Let's begin with the surface our binder covers. It is mostly helical, with aromatic and aliphatic side chains lying among charged ones, and it belongs to a xylose isomerase-like TIM barrel domain-containing protein from the Microgenomates group. Every structure and binding outcome we discuss is a computed prediction, with no assay behind it.

Here is the target: MREQDGHYHARSRYKETEFEDYRYLMGDFRIAKDLNAKSLNVHLPFEIQHPQVYPNLQNGKDFILFGEDLKQLYGIPLYWENAPEQVYMDWTLKHGQTKWESVPDNIELTLDTGHLMMGSLDVKEAQERIEHVLFTRGIQIKHVHLHENDLVHDDHKQVGKEQTYTGGTVVTQDIFNRLTSGRTYIFEQDEILLK

And here is our starting design, an 82-residue minibinder: MKKLTKEELEEKIRKLKRILKDALGIETEEQVKQLTDILVKLAEKKGKSLEEMLRAVVEIIEDISKRFGVGNVEDVRKVLEE

Computed backbone of the complex, before any changes:
């Protein structure tokens, strides 16, 4: 399902070299308007689609600016979401660049906890990633997608449940309270089942 | 092949206004101007001509029209064909 609790998730995703991304984003705004959506959620355009292909950061920023222009045209809250690709979580990886540093300071964000924890070494590191994003970008975060996983796969498991592979839960009651205070949120159980 | 002037592009966008309302939810003259400015800016960044950009708008309208059963796709095609 592309819509949950009035929050619409865009079908568009940035393919870097395709003008089609821009056309689909316009379509997503029209859909969000027709649904009278509370917000439109779009993945940040910094995903790695292949291990050897890194996104062009300026092209991604141009896509964000286009979406922000459309936001003003339609008057619909637009939230940019961290995607399930490890490129957003590369502060523990050696790539020579970090994609979080490329996210503009003046846009509104959806924090997806399941995506953020992918690639963590253990539960403690996953929690540290959440705490770090809250510290550095908390004022930008307006919406939260809540789910957990085994730190490897985008499994969309329930928050608060112990995961066999990790030996614990990432989104504790304390972290949940800090994530949801002053923000809208949804429990995103299974994005694949929406298809 | 006829090149679009700025005035011809603006007129084609103005003729699309009714269809833009149905397909994209664009209702006011101010919103039409905003969309036009956004598309021109995008065309410049992508190295596209105004004709290519107008065609892209038609493709968007057609896709949305089919999905929501709104607008008249034939009217949009006529605008593009001059």
């Amino acid at each position: 399902m592309r819509e949950q609790d009035g929050h619409y998730h865009a079908r568009s995703r940035y393919k870097e070299t395709e003008f089609e991304d821009y056309r689909y984003l316009m379509g997503d705004f029209r859909i969000a308007k027709d649904l009278n959506a509370k917000s439109l959620n779009v993945h940040l355009p910094f995903e790695i689609q292949h291990p050897q292909v890194y996104p062009n950061l300026q092209n991604g920023k141009d896509f964000i600016l286009f979406g922000e222009d459309l936001k003003q045209l339609y008057g619909i809250p637009l939230y940019w979401e961290n995607a399930p690709e490890q490129v957003y979580m590369d502060w523990t990886l050696k790539h020579g660049q970090t994609k979080w540093e490329s996210v503009p300071d003046n846009i509104e964000l959806t924090l997806d906890t399941g995506h953020l924890m992918m690639g963590s070494l253990d539960v403690k590191e996953a929690q540290e990633r959440i705490e770090h994003v809250l510290f550095t970008r908390g004022i930008q975060i307006k919406h939260v997608h809540l789910h957990e996983n085994d730190l490897v796969h985008d499994d969309h498991k329930q928050v608060g449940k112990e995961q066999t592979y990790t030996g614990g839960t990432v989104v504790t009651q304390d972290i949940f309270n800090r994530l949801t205070s002053g923000r809208t949120y949804i429990f995103e159980q299974d994005e694949i089942l929406l298809k | 092949m006829k090149k679009l002037t700025k005035e011809e592009l603006e007129e084609k966008i103005r003729k699309l206004k009714r269809i833009l309302k149905d397909a994209l939810g664009i209702e006011t003259e101010e919103q039409v101007k905003q969309l036009t400015d956004i598309l021109v800016k995008l065309a410049e960044k992508k190295g596209k001509s105004l004709e290519e950009m107008l065609r892209a708008v038609v493709e968007i309208i057609e896709d949305i029209s089919k999905r929501f059963g709104v607008g008249n796709v034939e009217d949009v095609r006529k605008v593009l064909e001059e």

The binder's first helix offers backbone hydrogen bonds to target R30 and Y74. Its second lies along target F19, Y22, F66 and L73, with salt bridges to D62 and D69, and its third meets target F19, R23, M26 and I31.

## Mutant 1: A23V

We start with A23V, whose predicted binding parallels that of the starting design. Both alanine and valine at this first-helix position hydrogen-bond to target R30 through the backbone, which may be why the larger side chain matters little. We keep the starting design.

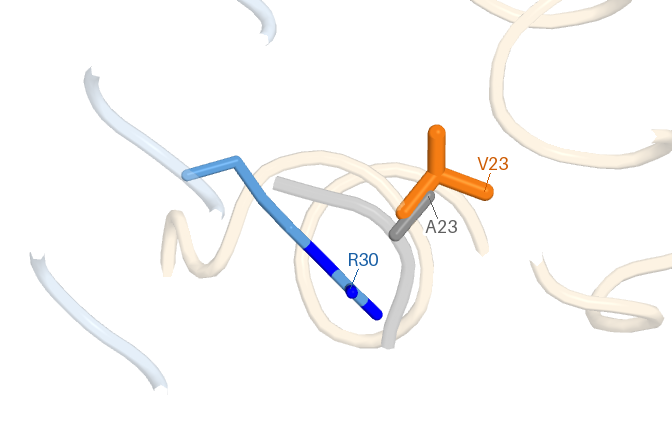
A23V beside target R30, with the old side chain gray, the new one orange and target residues blue. Each close-up shows one of several predicted models, with close polar atoms joined by dashes; the text follows the consensus of the predictions, so the two can differ.

## Mutant 2: I64L

I64L is predicted to preserve affinity. In the third helix, isoleucine only grazes target G27 and R30, while leucine settles against G27 alone. Rearranging a side chain of the same size seems to gain little, and we leave the change behind.

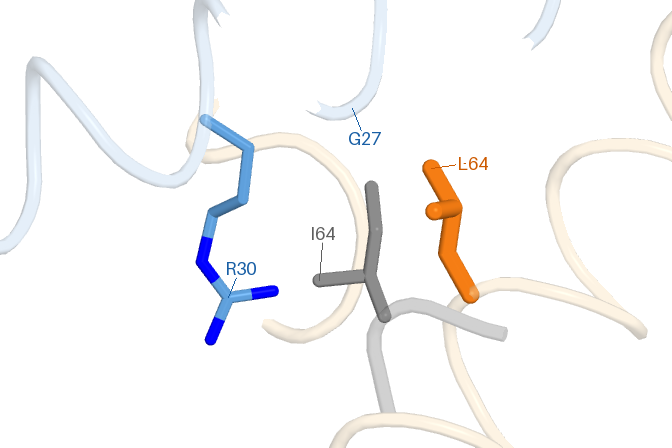
I64L with target G27 and R30.

## Mutant 3: K41M and L42I

With K41M and L42I together, predicted binding falls sharply. Both sit in the second helix. Methionine gives up the lysine's salt bridge and merely brushes target D69, while isoleucine keeps the leucine's contacts with target F19, Y22 and F66. Binder K46 gains a hydrogen bond to target N59. The lost charge pair is the natural suspect, but we cannot separate the changes, and we keep neither.

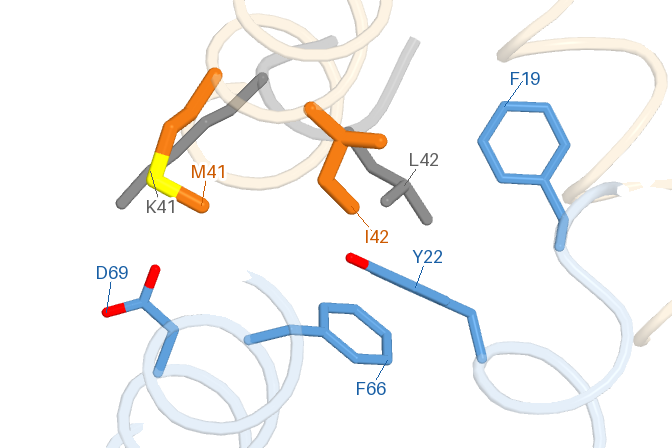
K41M and L42I with target F19, Y22, F66 and D69.

## Mutant 4: I26Y

After I26Y, the binder is expected to bind much more loosely. Isoleucine, in the loop after the first helix, rests against target L73, and tyrosine reaches both L73 and Y74. Added contact hardly explains such a loss, though the bulky ring may strain the loop. Isoleucine stays.

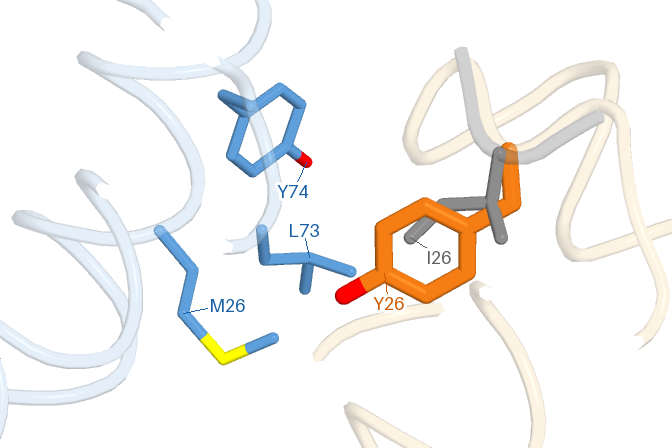
I26Y with target M26, L73 and Y74.

## Mutant 5: F68Y

F68Y roughly matches the best design so far in predicted binding. Either ring lies against target I31 from the third helix, so the extra hydroxyl appears tolerated without adding anything. We stay with phenylalanine.

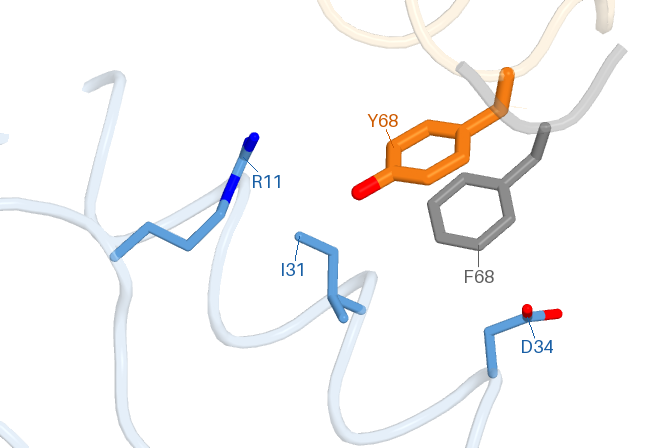
F68Y with target R11, I31 and D34.

## Mutant 6: E59L and R67V

The pair E59L and R67V comes out as affinity-preserving in the prediction. In the third helix, leucine replaces a salt bridge to target R23 with nonpolar contact to the same residue. Valine removes a positive charge near target R11 but finds no lasting partner. Binder K46 also gains a salt bridge to target D62. Gains and losses may cancel, and neither change goes forward.

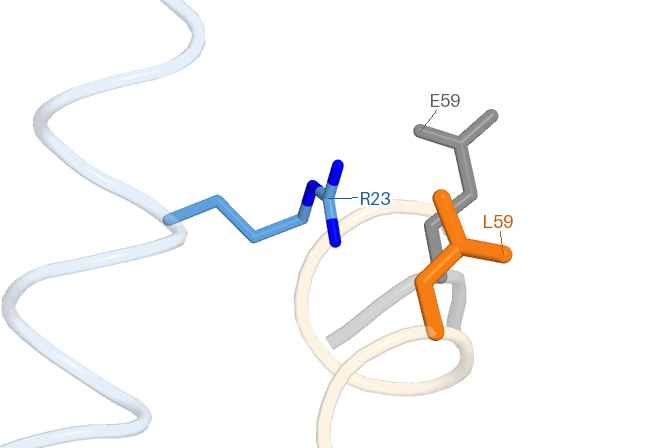
E59L beside target R23.

## Mutant 7: I64F

With I64F, predicted binding improves. Where isoleucine only skims target G27 and R30, phenylalanine sits against both. Glycine has no side chain, so it plausibly leaves room that a ring fills better than isoleucine or leucine can. Elsewhere, binder K46 gains a hydrogen bond to target N59, and binder D63 a salt bridge to target R23. This becomes the best design so far, and we build on it.

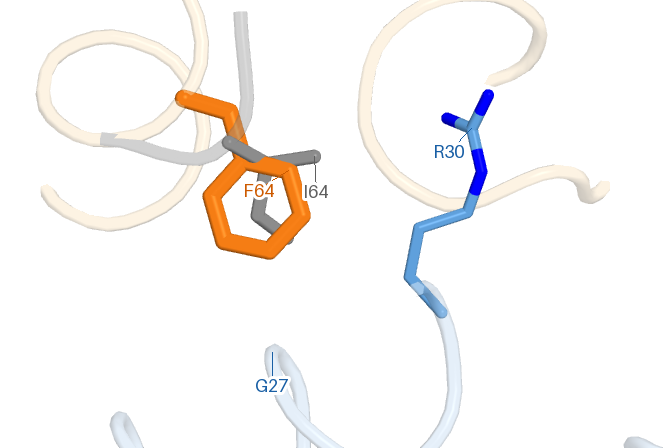
I64F with target G27 and R30.

## Mutant 8: V76I

After V76I, we expect looser binding. Neither side chain at this fourth-helix position keeps contact with the target, yet the bridge from binder D63 to target R23 disappears. Perhaps the extra bulk shifts the binder's own helices. We retain valine.

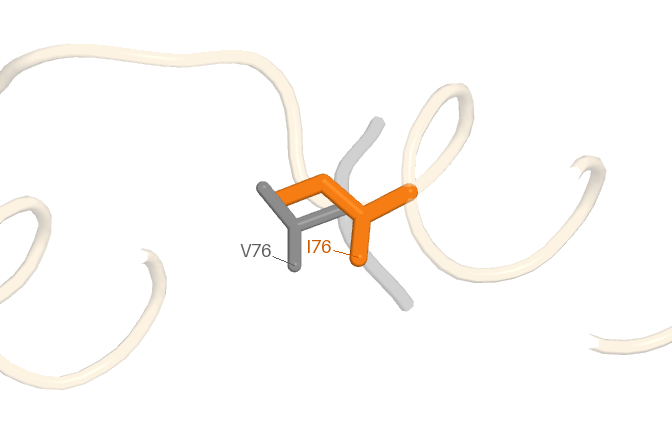
V76I, with no target residue near enough to draw.

## Mutant 9: I38R

I38R falls far short of the best design so far in predicted binding. From the second helix, isoleucine nestles against target F66, D69 and L73. With arginine, the complex cannot be placed reliably, so we have no new contacts to read. A long, charged side chain probably suits this largely nonpolar spot poorly, even with D69 nearby. We discard it.

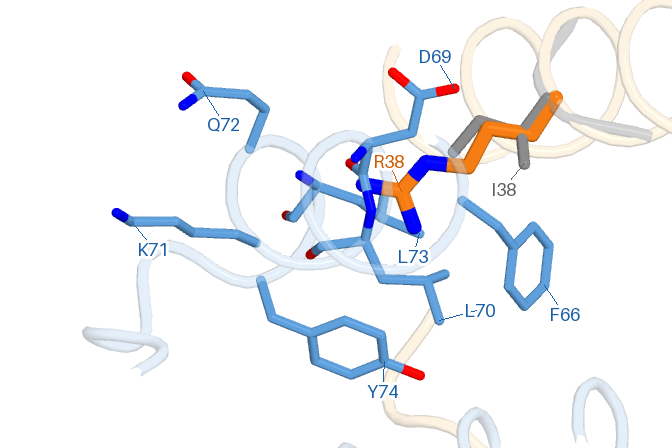
I38R laid onto the earlier design's pose, with target F66, D69, L70, K71, Q72, L73 and Y74.

## Mutant 10: R67K

R67K is predicted to lower affinity. The arginine sits near the like charge of target R11, whereas lysine, still positive, just brushes target I31. These contacts do not explain the decline. Arginine remains.

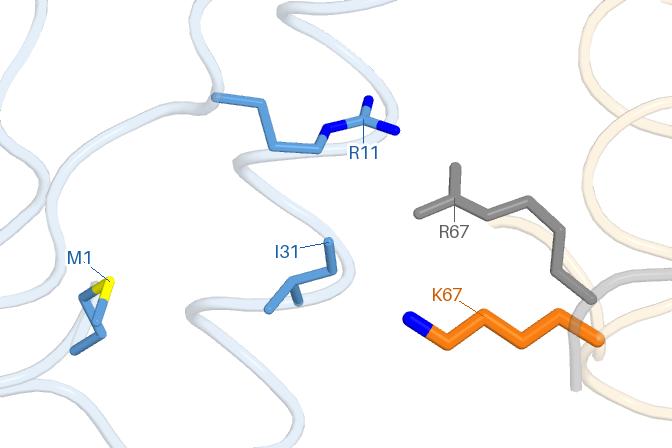
R67K with target M1, R11 and I31.

## Mutant 11: L50F

With L50F, computed binding is reduced. This third-helix position has no sustained target contact before or after, but binder D63 again loses its bridge to target R23. The effect is presumably indirect, perhaps through crowding within the binder. We keep leucine.

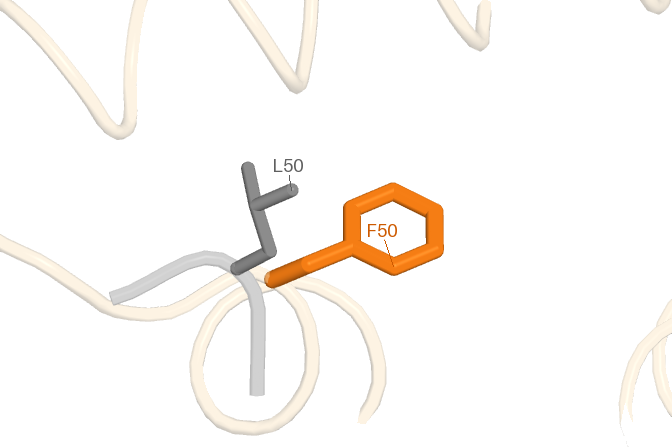
L50F, with no target residue within drawing range.

## Mutant 12: K48M

After K48M, the modelled binder holds on less tightly. From the loop between the second and third helices, lysine lies against target F19, and methionine loses that contact. Binder K46 also trades its hydrogen bond to target N59 for a salt bridge to target E18. Losing touch with F19 may be the cost, and we set the change aside.

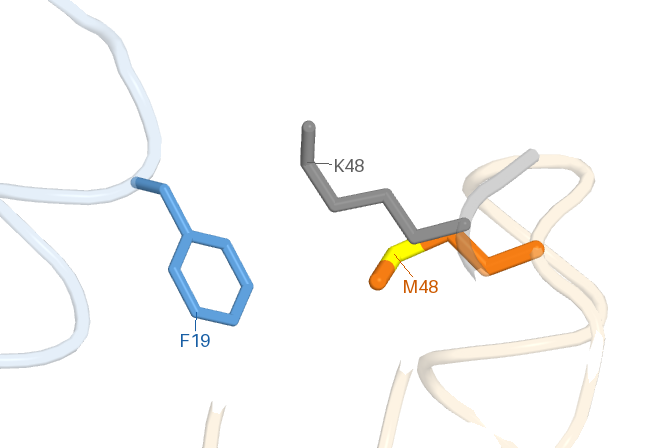
K48M beside target F19.

## Mutant 13: F68P

F68P underperforms the best design so far in predicted binding. Phenylalanine now only grazes target I31, and proline makes no lasting contact at all. Proline also lacks the backbone hydrogen that a helix uses, so it may distort the end of the third helix. We drop it.

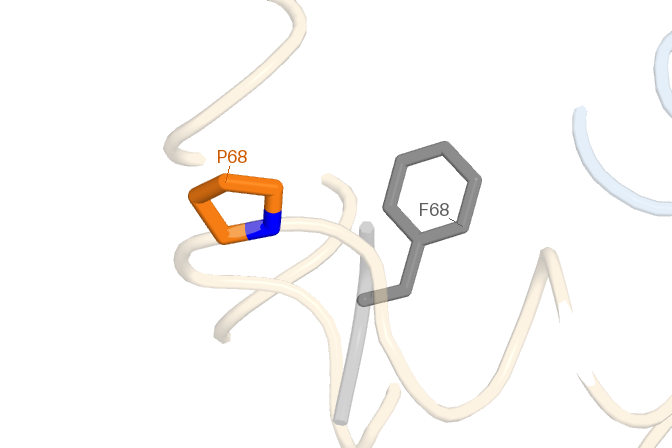
F68P, with the old binder laid onto the new pose and no target residue near enough to draw.

## Mutant 14: K45S

The prediction marks K45S as affinity-lowering. This second-helix lysine lies along target D62 and forms a salt bridge with it, while serine scarcely reaches it. Length and positive charge both seem useful here, so lysine stays.

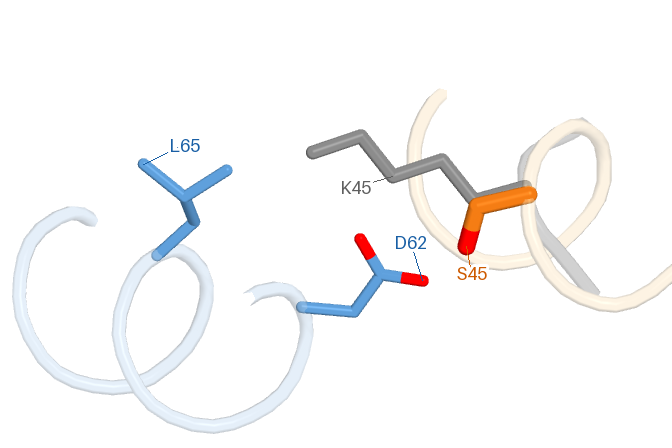
K45S with target D62 and L65.

## Mutant 15: F68W

With F68W, predicted binding declines. Tryptophan loses the phenylalanine's light touch on target I31, and the bridge from binder D63 to target R23 goes too. Since tyrosine was tolerated on the starting design, this position may prefer a single ring to a larger double one. Phenylalanine stays.

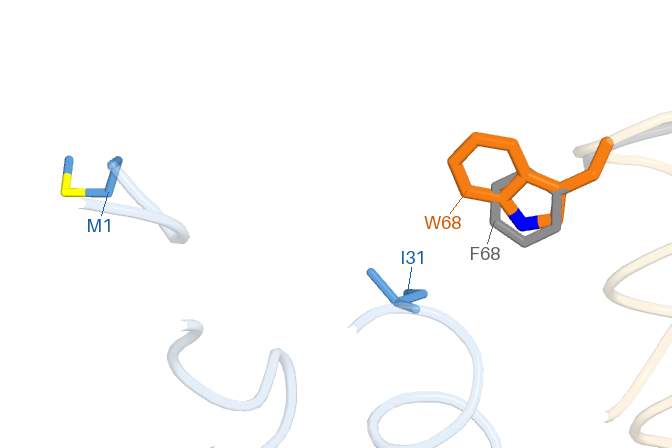
F68W with target M1 and I31.

## Mutant 16: A23V and K48L

After A23V and K48L together, the binder is expected to bind tighter. Valine keeps the backbone hydrogen bond to target R30, and leucine, like lysine, rests against target F19. Binder L24 gains contact with target M26, while binder L42 leaves target F66 and binder M53 leaves target F19.

It is tempting to credit leucine, which offers F19 a nonpolar partner and holds the contact that methionine lost. But A23V was neutral only on a design without F64, and K48L is never tested alone, so the credit belongs to the pair. We carry both into the new best design so far.

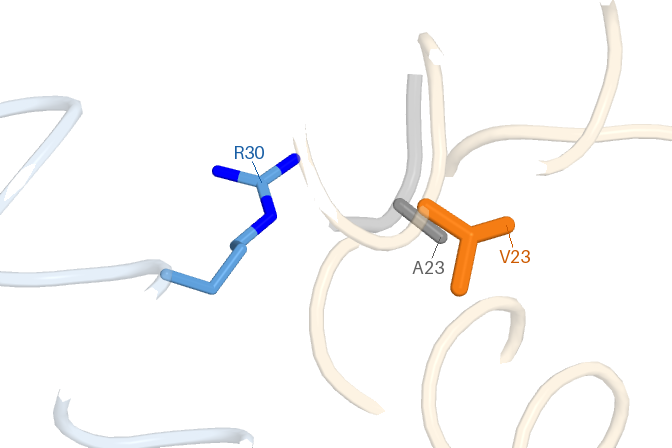
A23V beside target R30.

## Mutant 17: L50F and D75Y

L50F with D75Y falls well below the best design so far in predicted binding. Neither position, in the third and fourth helices respectively, holds a target contact before or after, yet the interface shifts. Binder L35, L42 and F64 gain contacts with target L73, F66 and R30, in that order. Binder L24 leaves target M26, binder I38 leaves target L73, and binder Q31 loses its hydrogen bond to the L73 backbone. L50F was unfavorable alone on an earlier design, but we cannot apportion this larger loss. We keep neither.

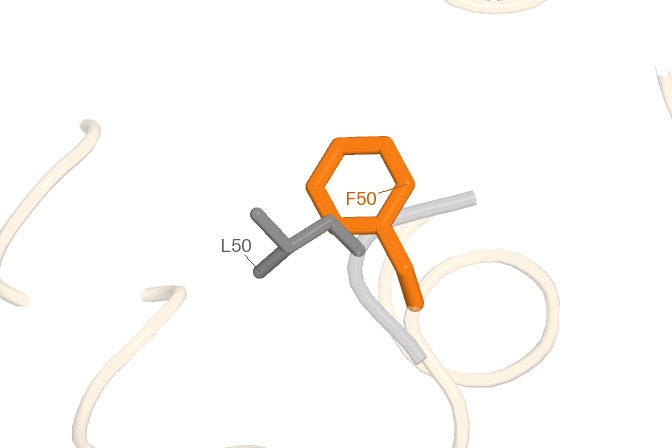
L50F, with no target residue close enough to show.

## Mutant 18: V70D

V70D is predicted to lower affinity greatly. Valine, in the loop after the third helix, lightly touches target R30, and aspartate makes no lasting contact despite its opposite charge. Binder F64 leaves target M26, binder F68 leaves target R30, and binder Q31 loses its bond to the target L73 backbone. New contacts from binder L42, K46 and M53 to target F66, D62 and F19, respectively, apparently do not compensate. Replacing a nonpolar side chain with a charged one may unsettle the loop, and valine stays.

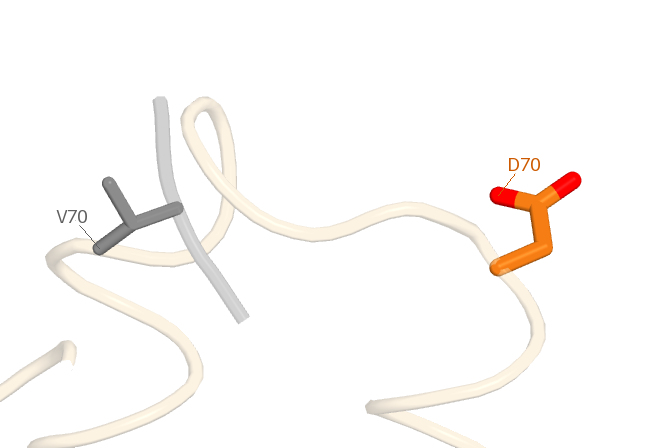
V70D, with the old binder laid onto the new pose and no target residue near enough to draw.

## The overall best design

Our best design is mutant 16, carrying A23V, K48L and I64F: MKKLTKEELEEKIRKLKRILKDVLGIETEEQVKQLTDILVKLAEKKGLSLEEMLRAVVEIIEDFSKRFGVGNVEDVRKVLEE

Its predicted binding is far better than that of the starting design, and its interface is modelled with confidence.

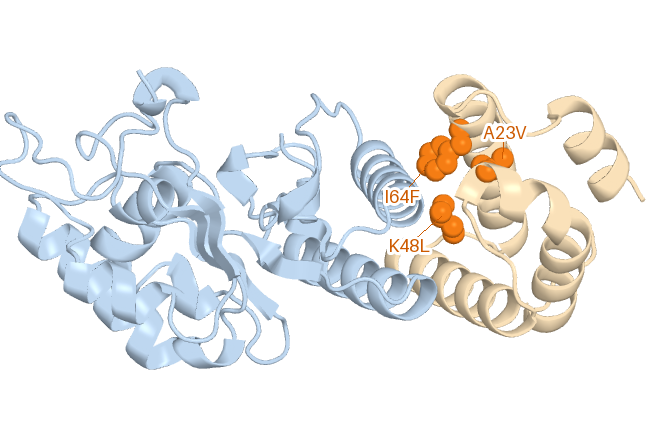
The whole final complex, with the target pale blue, the binder pale orange and side chains that differ from the start as orange spheres.

## What this target wants

The predictions favor a nonpolar center with charge pairs around it. Binder I38 covers target F66 and L73, with binder I26 also against L73, while binder L42 and L48 meet target F19. Binder I60 and F64 lie over target R23 and M26, and the ring at 64, which also covers target G27, is our clearest single gain. At binder 68, phenylalanine or tyrosine suits target I31.

Around that center, the predictions favor keeping binder K41 and K45 opposite target D69 and D62, though only K45 is tested alone. Binder K46 and E27 pair with target E18 and K33, and the first helix keeps its backbone hydrogen bonds to target R30 and Y74.

They disfavor arginine at binder 38, aspartate at 70, tyrosine at 26, methionine at 48, lysine at 67, and proline or tryptophan at 68. They also disfavor the added bulk tried at binder 50 and 76, so even positions with no lasting target contact deserve care.